# A nanobody against an AMP-binding protein, substitution by substitution

Let's begin with a histidine. It sits in a loop just past a strand of three consecutive isoleucines, on a surface that also takes in helices rich in charged side chains. That surface belongs to our target, an AMP-binding protein from Vallitalea sp. AN17-2, or possibly one domain of it.

Here is the target: MVNTIQDKLLEALKKYNSKTAAEYNEQKVTYEEIDNRSETIKNVLVAKEIPQKTPVGILLDNKVEMITAMIGILKAGGIFVPLDENYQNTRLQIMSECAELKYIITDKKSEERAEMILSQKEGIIIVAHNEDKQCDCEHISYDPKDP

And here is the starting nanobody: QVQLVESGGGLVQAGGSLRLSCAASGNVYIMLDMGWYRQTPGSQRELVATIDLVSIRRAGNTNYVDSVKGRFTISGDNAKNTVYLQMSSLKPEDTAVYYCNLVAALPSSPRPYDYWGQGTQVTVSS

Folding the sequences together gives this model.
């Protein structure tokens, strides 16, 4: 079923663009916000020239950020590998070895743990929680770099 | 809103050393690159050094303009969102305003964008 799940997720994102897609700890996130953030993750993975079907670990405890990372990895042509934070590090290291992980998407508080799971410092992608909500009025195509 | 706080500029004699520091703060989703550019009056801003914050290859995560290779070293501290530029064997031609640069994506914008500091003057006397 290559790309069928990706197609369904992308269709849902387009269909419900401004509707609330997820709610976590009284925090609401629209489909548009998830789509934008997942596109950012895709662009980072593409810029690193990650091969198609590369496994990418996800070590996140926020469900919205986890879904965002899953979609971003799928958009980039990768395979997401959820790393349950409740497992012990030795189990996560075995999962990492079995999946041959070279990348983990995580947050700042778990950076050291992700390094331990990968047994290296390279390949750690840090995403941050945004405590300030942005309005949905941002439809700004951004200018190229301007030295 | 993103803020870059620069420090470490000043006056130094030729052959001397300075260490520039730049800390990034604000509501940033993913930081891709940080670095330093410099500019003299009447010239365009020139890249000095960059560091790739998401690199998978240690040896390939930094880039330098030829005129500073072997004299300047860029390094980063991801835990503090800070980049450093160690400048050694300084020459009068290194005199410029040095600007910190951050390439980052915000939570509300999927495209990376360049953010700039206010600049710090480095003056190398002969």
């Amino acid at each position: 079923m290559v790309n069928t799940i990706q197609d369904k997720l992308l269709e849902a994102l387009k269909k419900y663009n401004s509707k609330t897609a997820a709610e976590y700890n009284e925090q609401k996130v629209t489909y548009e916000e998830i789509d934008n953030r997942s596109e950012t993750i895709k662009n980072v993975l593409v810029a690193k020239e990650i091969p198609q079907k590369t496994p990418v670990g996800i070590l996140l405890d926020n469900k919205v950020e986890m879904i965002t990372a899953m979609i971003g990895i799928l958009k980039a042509g990768g395979i997401f590998v959820p790393l349950d934070e409740n497992y012990q590090n030795t189990r996560l290291q075995i999962m990492s070895e079995c999946a041959e992980l070279k990348y983990i998407i995580t947050d700042k508080k778990s950076e050291e743990r992700a390094e331990m799971i990968l047994s290296q410092k390279e390949g750690i992608i840090i995403v941050a929680h945004n405590e300030d909500k942005q309005c949905d009025c941002e439809h700004i195509s951004y200018d190229p770099k301007d030295p | 809103q993103v803020q870059l706080v620069e420090s470490g500029g000043g006056l130094v004699q030729a052959g001397g050393s300075l260490r520039l520091s730049c800390a990034a703060s604000g509501n940033v989703y993913i930081m891709l690159d940080m670095g330093w550019y410099r500019q003299t009056p009447g010239s365009q801003r020139e890249l000095v050094a960059t560091i790739d914050l998401v690199s998978i290859r240690r040896a390939g995560n930094t880039n330098y303009v030829d005129s500073v290779k072997g004299r300047f070293t860029i390094s980063g501290d991801n835990a503090k969102n800070t980049v450093y530029l160690q400048m050694s064997s300084l020459k009068p031609e290194d005199t410029a305003v040095y600007y910190c640069n951050l390439v980052a994506a915000l939570p509300s914008s999927p495209r990376p964008y360049d953010y700039w500091g206010q600049g710090t003057q480095v003056t190398v006397s002969s």

Numbering runs sequentially along each chain, with no antibody scheme. Every structure is computed, and every change in binding reflects a model's assessment of the interface, not a measurement. We compare each variant with the baseline, the best design so far. At first that is the starting nanobody, which the model cannot place reliably on the target.

## 1. S55M/P107G

Together, S55M in CDR2 and P107G in CDR3 are predicted to boost binding greatly. A definite pose emerges, with the binder's Met55 nestled against target Lys48, Tyr103, Gly123 and Ile125. A long, flexible, nonpolar side chain plausibly suits this patch of ring and hydrocarbon. The binder's Gly107 only grazes target Glu33, Asn36 and Arg37, though it may free the loop. We cannot divide the credit here, and both substitutions enter the baseline.

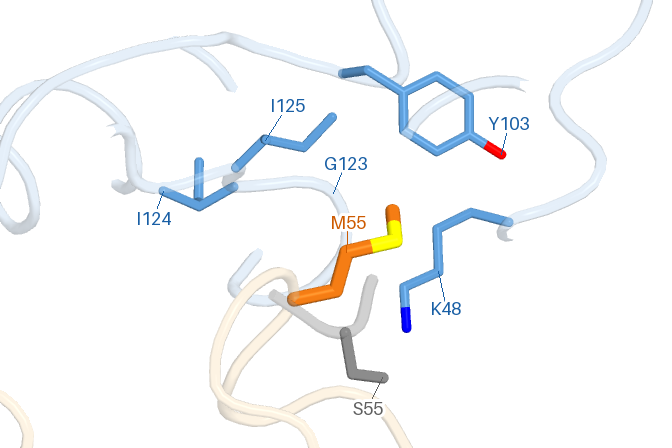
S55M near target Lys48, Tyr103, Gly123 and Ile125, with the old binder overlaid on the new pose, the old side chain gray, the new one orange and target residues blue. Each close-up shows one of several predicted models, with close polar atoms joined by dashes; the description keeps to bonds found in a majority of the models.

## 2. Y29S/I30L

This CDR1 pair is predicted to diminish binding sharply. In the baseline, the binder's Tyr29 lies against target Arg37, Thr40, Ile41 and Val127 and forms a backbone hydrogen bond with Ala128. Its neighbor Ile30 rests on target Thr40 and Val127. The variant has no reliable pose. Serine gives up the ring and leucine moves a branch, so either could spoil the fit. We keep neither.

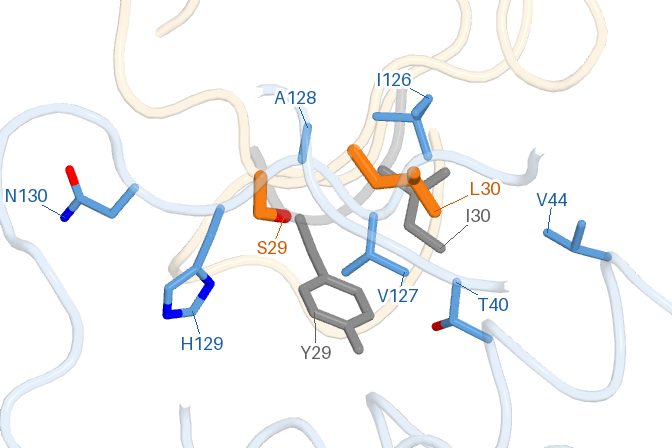
Y29S/I30L overlaid on the baseline pose, near target Thr40, Val127, Ala128 and His129.

## 3. L53Y

With L53Y in CDR2, binding is predicted to diminish. The binder's leucine brushes target Ile126, and the tyrosine brushes Ile124 instead. The larger ring finds no substantial packing, but such faint contacts do not really explain the loss. Leucine stays.

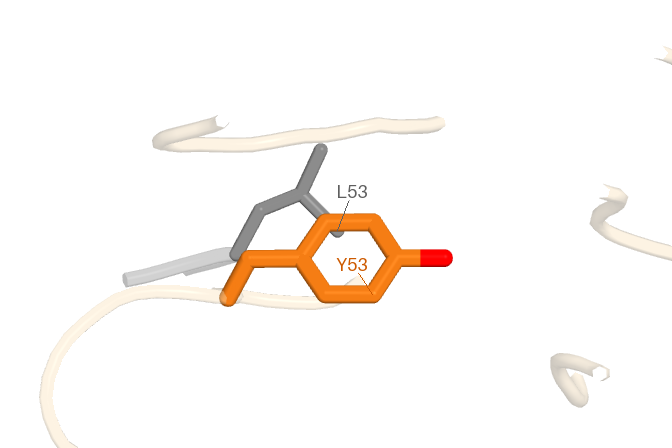
L53Y, with no target residue close enough to be drawn.

## 4. V28Y/I56P

V28Y in CDR1 and I56P in CDR2 are jointly predicted to boost binding. The binder's Val28 only skims target Ala128, His129 and Asn130, whereas Tyr28 leans on His129 and hydrogen-bonds to Asn130 through its backbone. The binder's Ile56 grazes target Glu111, while Pro56 settles against Ile126.

Elsewhere, binder Asn78 gains contact with target Lys108, and binder Val54 loses its packing against target Ile125. Either the ring meeting the histidine or the rigid proline meeting the strand could help. Both go forward.

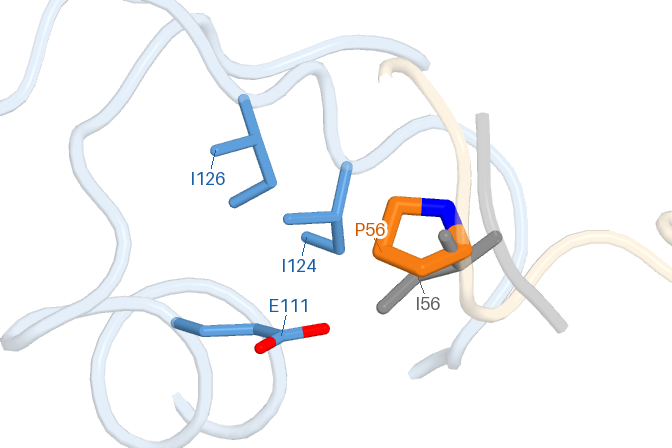
I56P beside target Glu111, Ile124 and Ile126.

## 5. N27Y/L53V

Combining N27Y in CDR1 with L53V in CDR2 is predicted to diminish binding severely. The binder's Asn27 rests against target Lys133, and its Leu53 lightly touches target Ile126 and His129. After the change, the model cannot settle on a pose. A bulky ring or a branch close to the backbone might disturb its loop, but we cannot tell which matters. The baseline stands.

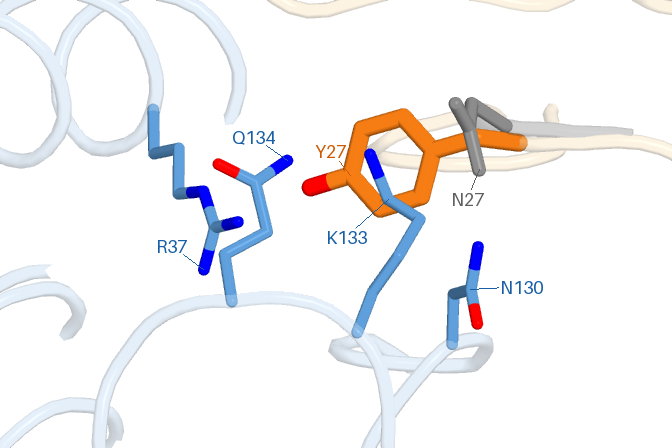
N27Y overlaid on the baseline pose, near target Arg37, Asn130, Lys133 and Gln134.

## 6. M55T/P56T

A large drop in binding is predicted for M55T/P56T in CDR2. Of the methionine's partners, the binder's Thr55 retains only target Lys48. Thr56 gives up the proline's contact with target Ile126 and merely skims Glu122 and Gly123.

Backbone hydrogen bonds from binder Tyr29 to target His129 and from binder Val54 to target Ile126 vanish, as does the salt bridge from binder Arg57 to target Glu115. Tyr29 gains contact with target Val127, but these small polar residues seem unable to keep the loop seated. We discard both.

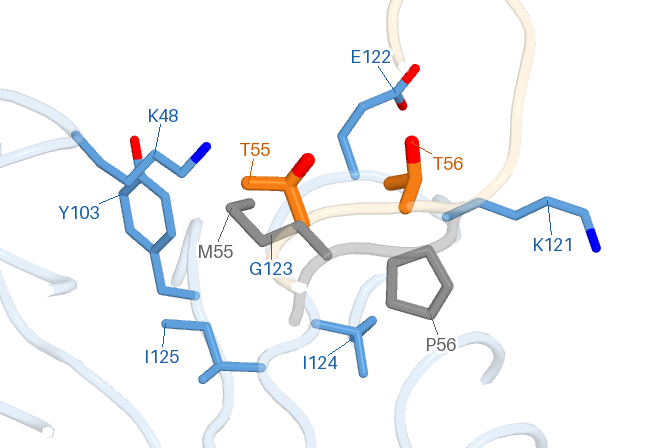
M55T/P56T near target Lys48, Tyr103, Glu122, Gly123 and Ile125.

## 7. N27G

On its own, N27G in CDR1 is predicted to diminish binding greatly. Glycine removes the side chain that meets target Lys133, and no dependable pose remains. The lost contact may matter, or the loop may become too flexible. Asn27 stays, and we now see that changing this position alone could account for the result of variant 5.

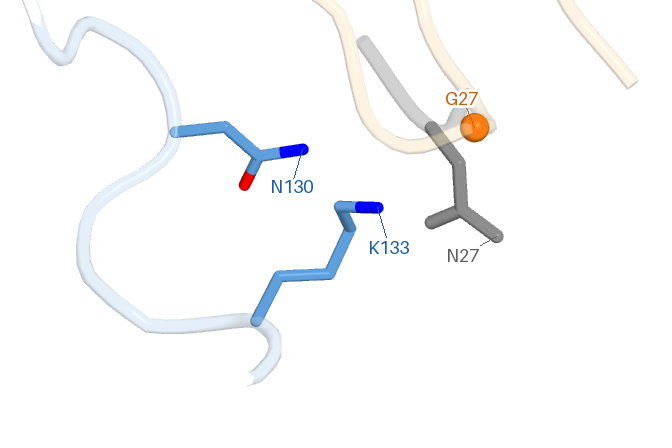
N27G overlaid on the baseline pose, beside target Asn130 and Lys133.

## 8. G26R/L32F

The CDR1 substitutions G26R/L32F are predicted to diminish binding steeply. The binder's Gly26 has no persistent partner, and its Leu32 just reaches target Val44. With both enlarged, the model finds no convincing placement. Contacts say little here, so we might suspect a change in the loop's own shape. Neither is kept.

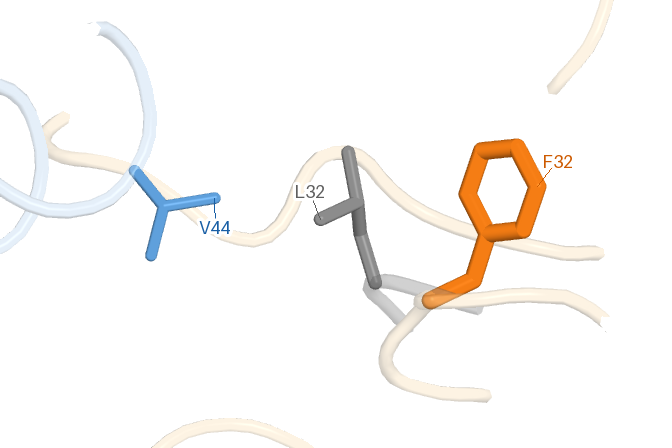
L32F overlaid on the baseline pose, beside target Val44.

## 9. P110I

For P110I in CDR3, the prediction is greatly diminished binding. The binder's Pro110 sits against Asn36 and Glu39 on a target helix, and the isoleucine variant cannot be placed with confidence. Isoleucine is nonpolar too, so greasiness is evidently not enough. Proline's compact ring and restrained backbone may be what fits here, and we retain it.

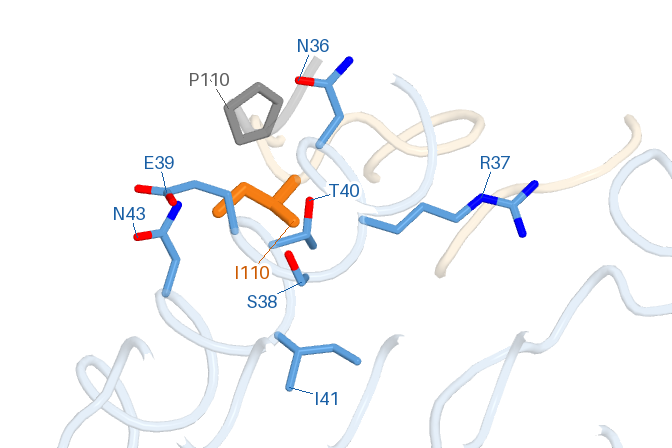
P110I overlaid on the baseline pose, near target Asn36, Glu39, Thr40 and Asn43.

## 10. G26S

G26S in CDR1 is predicted to diminish binding heavily. The binder's glycine has no lasting target contact to lose, yet with serine the pose becomes uncertain. The contacts offer no explanation. Glycine can adopt backbone angles that other residues find costly, and perhaps CDR1 needs such a turn. Gly26 remains.

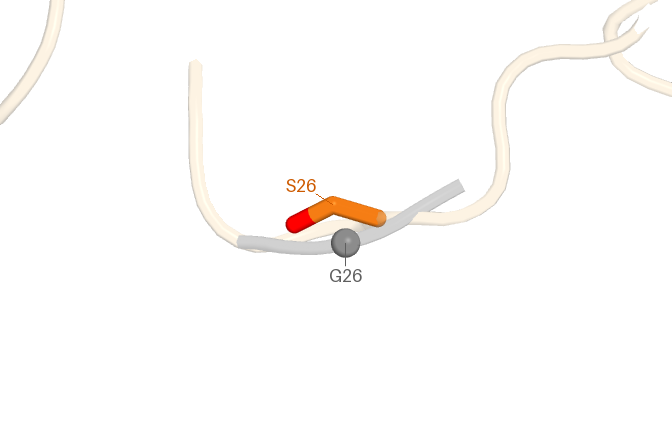
G26S overlaid on the baseline pose, with no target residue near enough to draw.

## 11. D52E/P110W

Pairing D52E in CDR2 with P110W in CDR3 is predicted to diminish binding drastically. The binder's Asp52 forms a salt bridge with target Lys48, and its Pro110 meets target Asn36 and Glu39. The variant yields no trustworthy pose. Glutamate keeps the charge but extends it, while tryptophan replaces a proline we already know is sensitive. We therefore cannot judge glutamate separately, and the baseline holds.

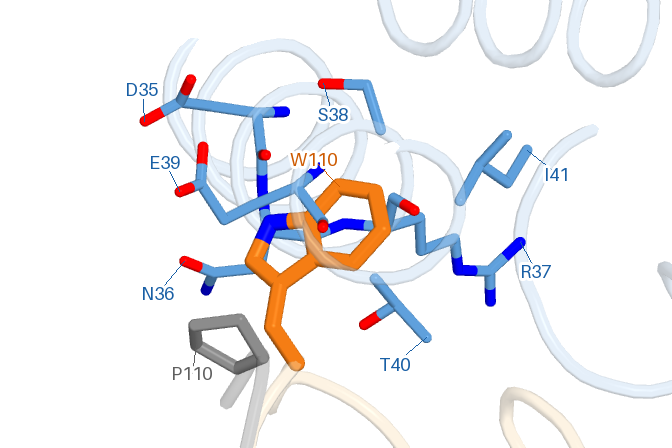
P110W overlaid on the baseline pose, near target Asn36, Arg37, Glu39 and Thr40.

## 12. G26A/D52L

Binding is predicted to diminish greatly with G26A in CDR1 and D52L in CDR2. Leucine cannot replace the binder's salt bridge to target Lys48, and the model offers no firm pose. It is tempting to blame the missing charge. But the binder also loses Gly26, which has no steady target contact and still does not tolerate serine. The cause stays ambiguous, and we drop both.

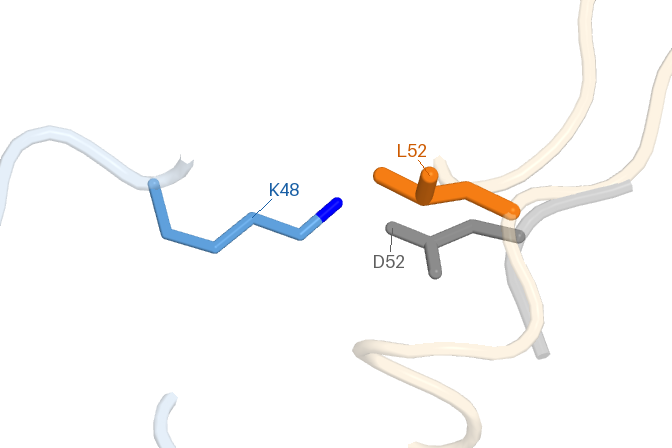
D52L overlaid on the baseline pose, beside target Lys48.

## 13. M55S

Restoring the original serine with M55S in CDR2 is predicted to diminish binding sharply. The methionine's packing with target Lys48, Tyr103, Gly123 and Ile125 gives way to a glancing contact with Glu111, and the pose shifts.

Target Lys48 also loses its salt bridge with binder Asp52 and its packing with binder Val54, and binder Tyr29 loses its backbone bond to target His129. This variant isolates Met55, suggesting that it anchors the surrounding interface. It stays.

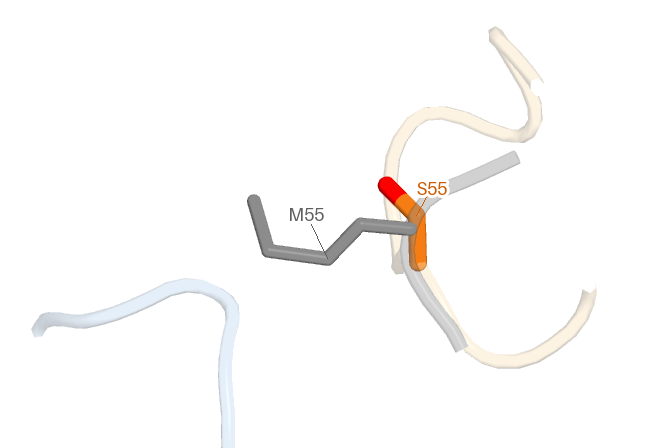
M55S, with the old binder overlaid on the new pose and no target residue close enough to show.

## 14. Y29F/P110I

Y29F in CDR1 with P110I in CDR3 is predicted to diminish binding strongly. In the baseline, the binder's Tyr29 lies against target Arg37, Ile41 and Ala128, with a backbone bond to His129, while its Pro110 meets target Asn36 and Glu39. No reliable pose survives. Phenylalanine removes only a hydroxyl, but P110I alone already causes a large loss, so we learn little about that hydroxyl. Neither goes forward.

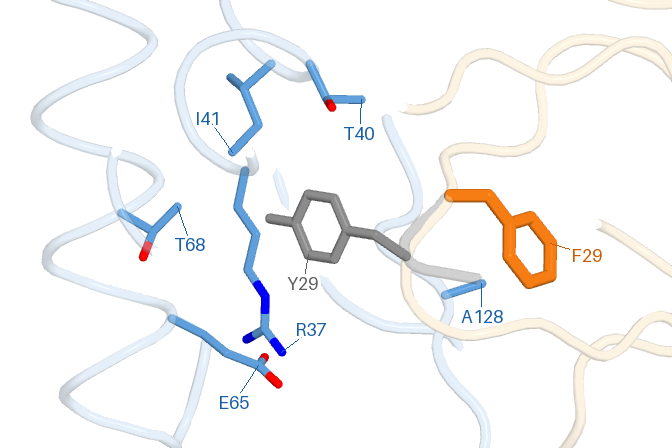
Y29F among target Arg37, Thr40, Ile41, Glu65, Thr68 and Ala128.

## 15. L32R

We see a large predicted fall in binding with L32R in CDR1. The binder's leucine makes only slight contact with target Val44, yet the arginine variant has no well-defined pose. That contact hardly explains so much. A long, charged side chain may be awkward beside the valine, or may disturb the nanobody's own packing. We keep Leu32.

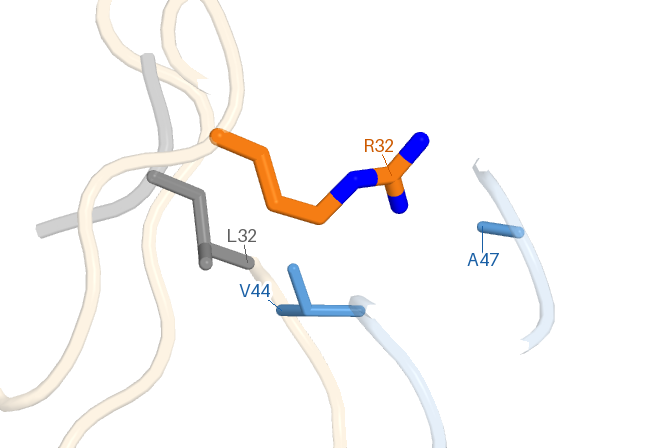
L32R beside target Val44 and Ala47.

## 16. L53M

L53M in CDR2 is predicted to boost binding. Where the binder's leucine only brushes target Ile126 and His129, Met53 makes a backbone hydrogen bond to His129. Since the bond uses the main chain, the benefit is probably indirect: an unbranched, flexible side chain may let the loop settle where leucine or tyrosine does not.

Binder Arg58 also sheds a close approach to the like-charged target Lys48, which may help, although it loses packing with target Glu122. Binder Asn78 loses contact with target Lys108. Met53 joins the baseline.

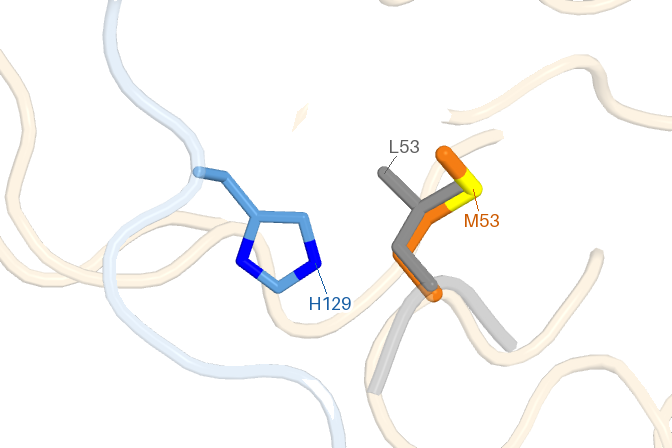
L53M beside target His129.

## 17. M55I/A59N

Together in CDR2, M55I and A59N are predicted to diminish binding greatly. The binder's Ile55 just grazes target Gly123, forfeiting the methionine's broad packing, and Asn59 loses the alanine's faint contact with target Glu122.

The pose shifts. Binder Tyr29 picks up target Val127, but binder Val54 loses its backbone bond to target Ile126, and binder Arg57 loses both its salt bridge to target Glu111 and its packing against Lys121. Asn59 may contribute, but isoleucine, like serine and threonine, plausibly lacks methionine's reach. We keep neither.

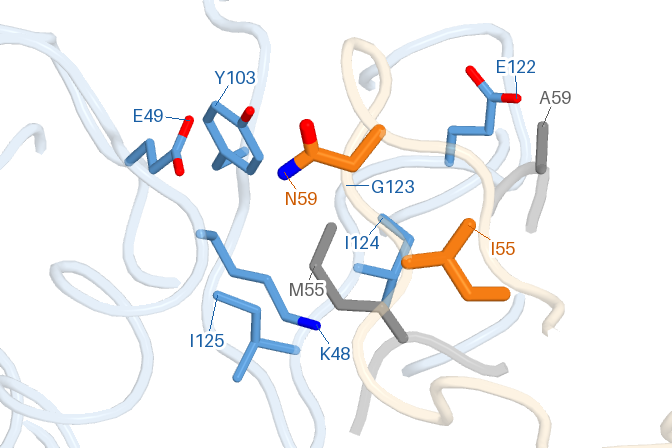
M55I/A59N near target Lys48, Tyr103, Glu122, Gly123 and Ile125.

## 18. G107N

G107N in CDR3 is predicted to leave binding essentially unchanged. The binder's glycine skims target Glu33, Asn36 and Arg37, and asparagine makes a hydrogen bond to Arg37. Backbone bonds also appear from binder Gly26 to target Asn130 and from binder Asn78 to target Lys108. However, binder Arg58 again approaches target Lys48. That repulsion may offset the gains, or the new bonds may be worth little in competition with water. Gly107 stays.

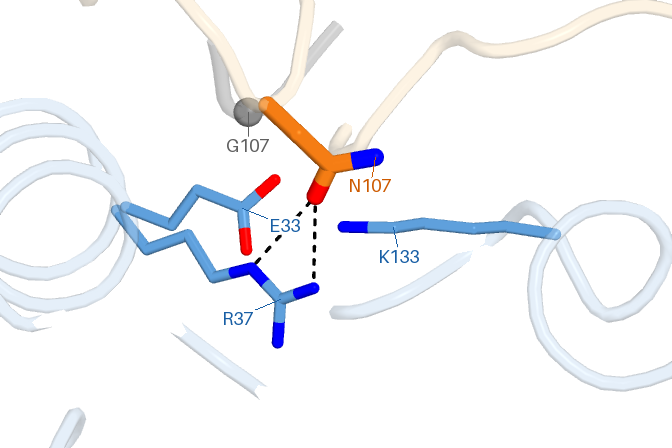
G107N near target Glu33, Arg37 and Lys133.

## What this target wants

Our best design is variant 16, carrying V28Y/L53M/S55M/I56P/P107G. It has a confidently modelled interface and is predicted to bind far better than the start.

Its sequence is: QVQLVESGGGLVQAGGSLRLSCAASGNYYIMLDMGWYRQTPGSQRELVATIDMVMPRRAGNTNYVDSVKGRFTISGDNAKNTVYLQMSSLKPEDTAVYYCNLVAALGSSPRPYDYWGQGTQVTVSS

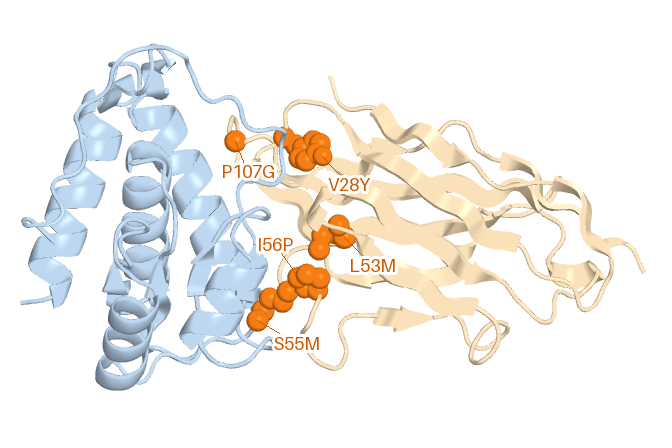
The final complex, with the target pale blue, the binder pale orange and side chains that differ from the start shown as orange spheres.

In CDR2, the predictions favor a long, flexible, nonpolar side chain at binder position 55, reaching target Lys48, Tyr103, Gly123 and Ile125. Methionine there is our best-supported choice, and it is also favored at 53, whose backbone bonds to target His129. Binder Val54 and Pro56 lie along the isoleucine strand. Around them, binder Asp52 pairs with target Lys48, and binder Arg57 with target Glu111 and Glu115, though neither charge is tested alone.

In CDR1, the favored design has aromatic rings at 28 and 29, with nonpolar Ile30 beside them, although none is isolated by a variant. Binder Tyr28 lies against target His129 and Asn130. Binder Tyr29 spans target Arg37, Thr40, Ile41 and Ala128, hydrogen-bonds to Glu65, and pairs its backbone with Ala128 and His129. In CDR3, the predictions favor compact Pro110 against target Asn36 and Glu39, while position 107 accepts glycine or asparagine.

They argue against short or branched residues at binder position 55, tyrosine at 53, arginine at 32, and replacing Gly26, Asn27 or Pro110. So preserve the residues that seem to shape these loops, even where they make little contact with the target.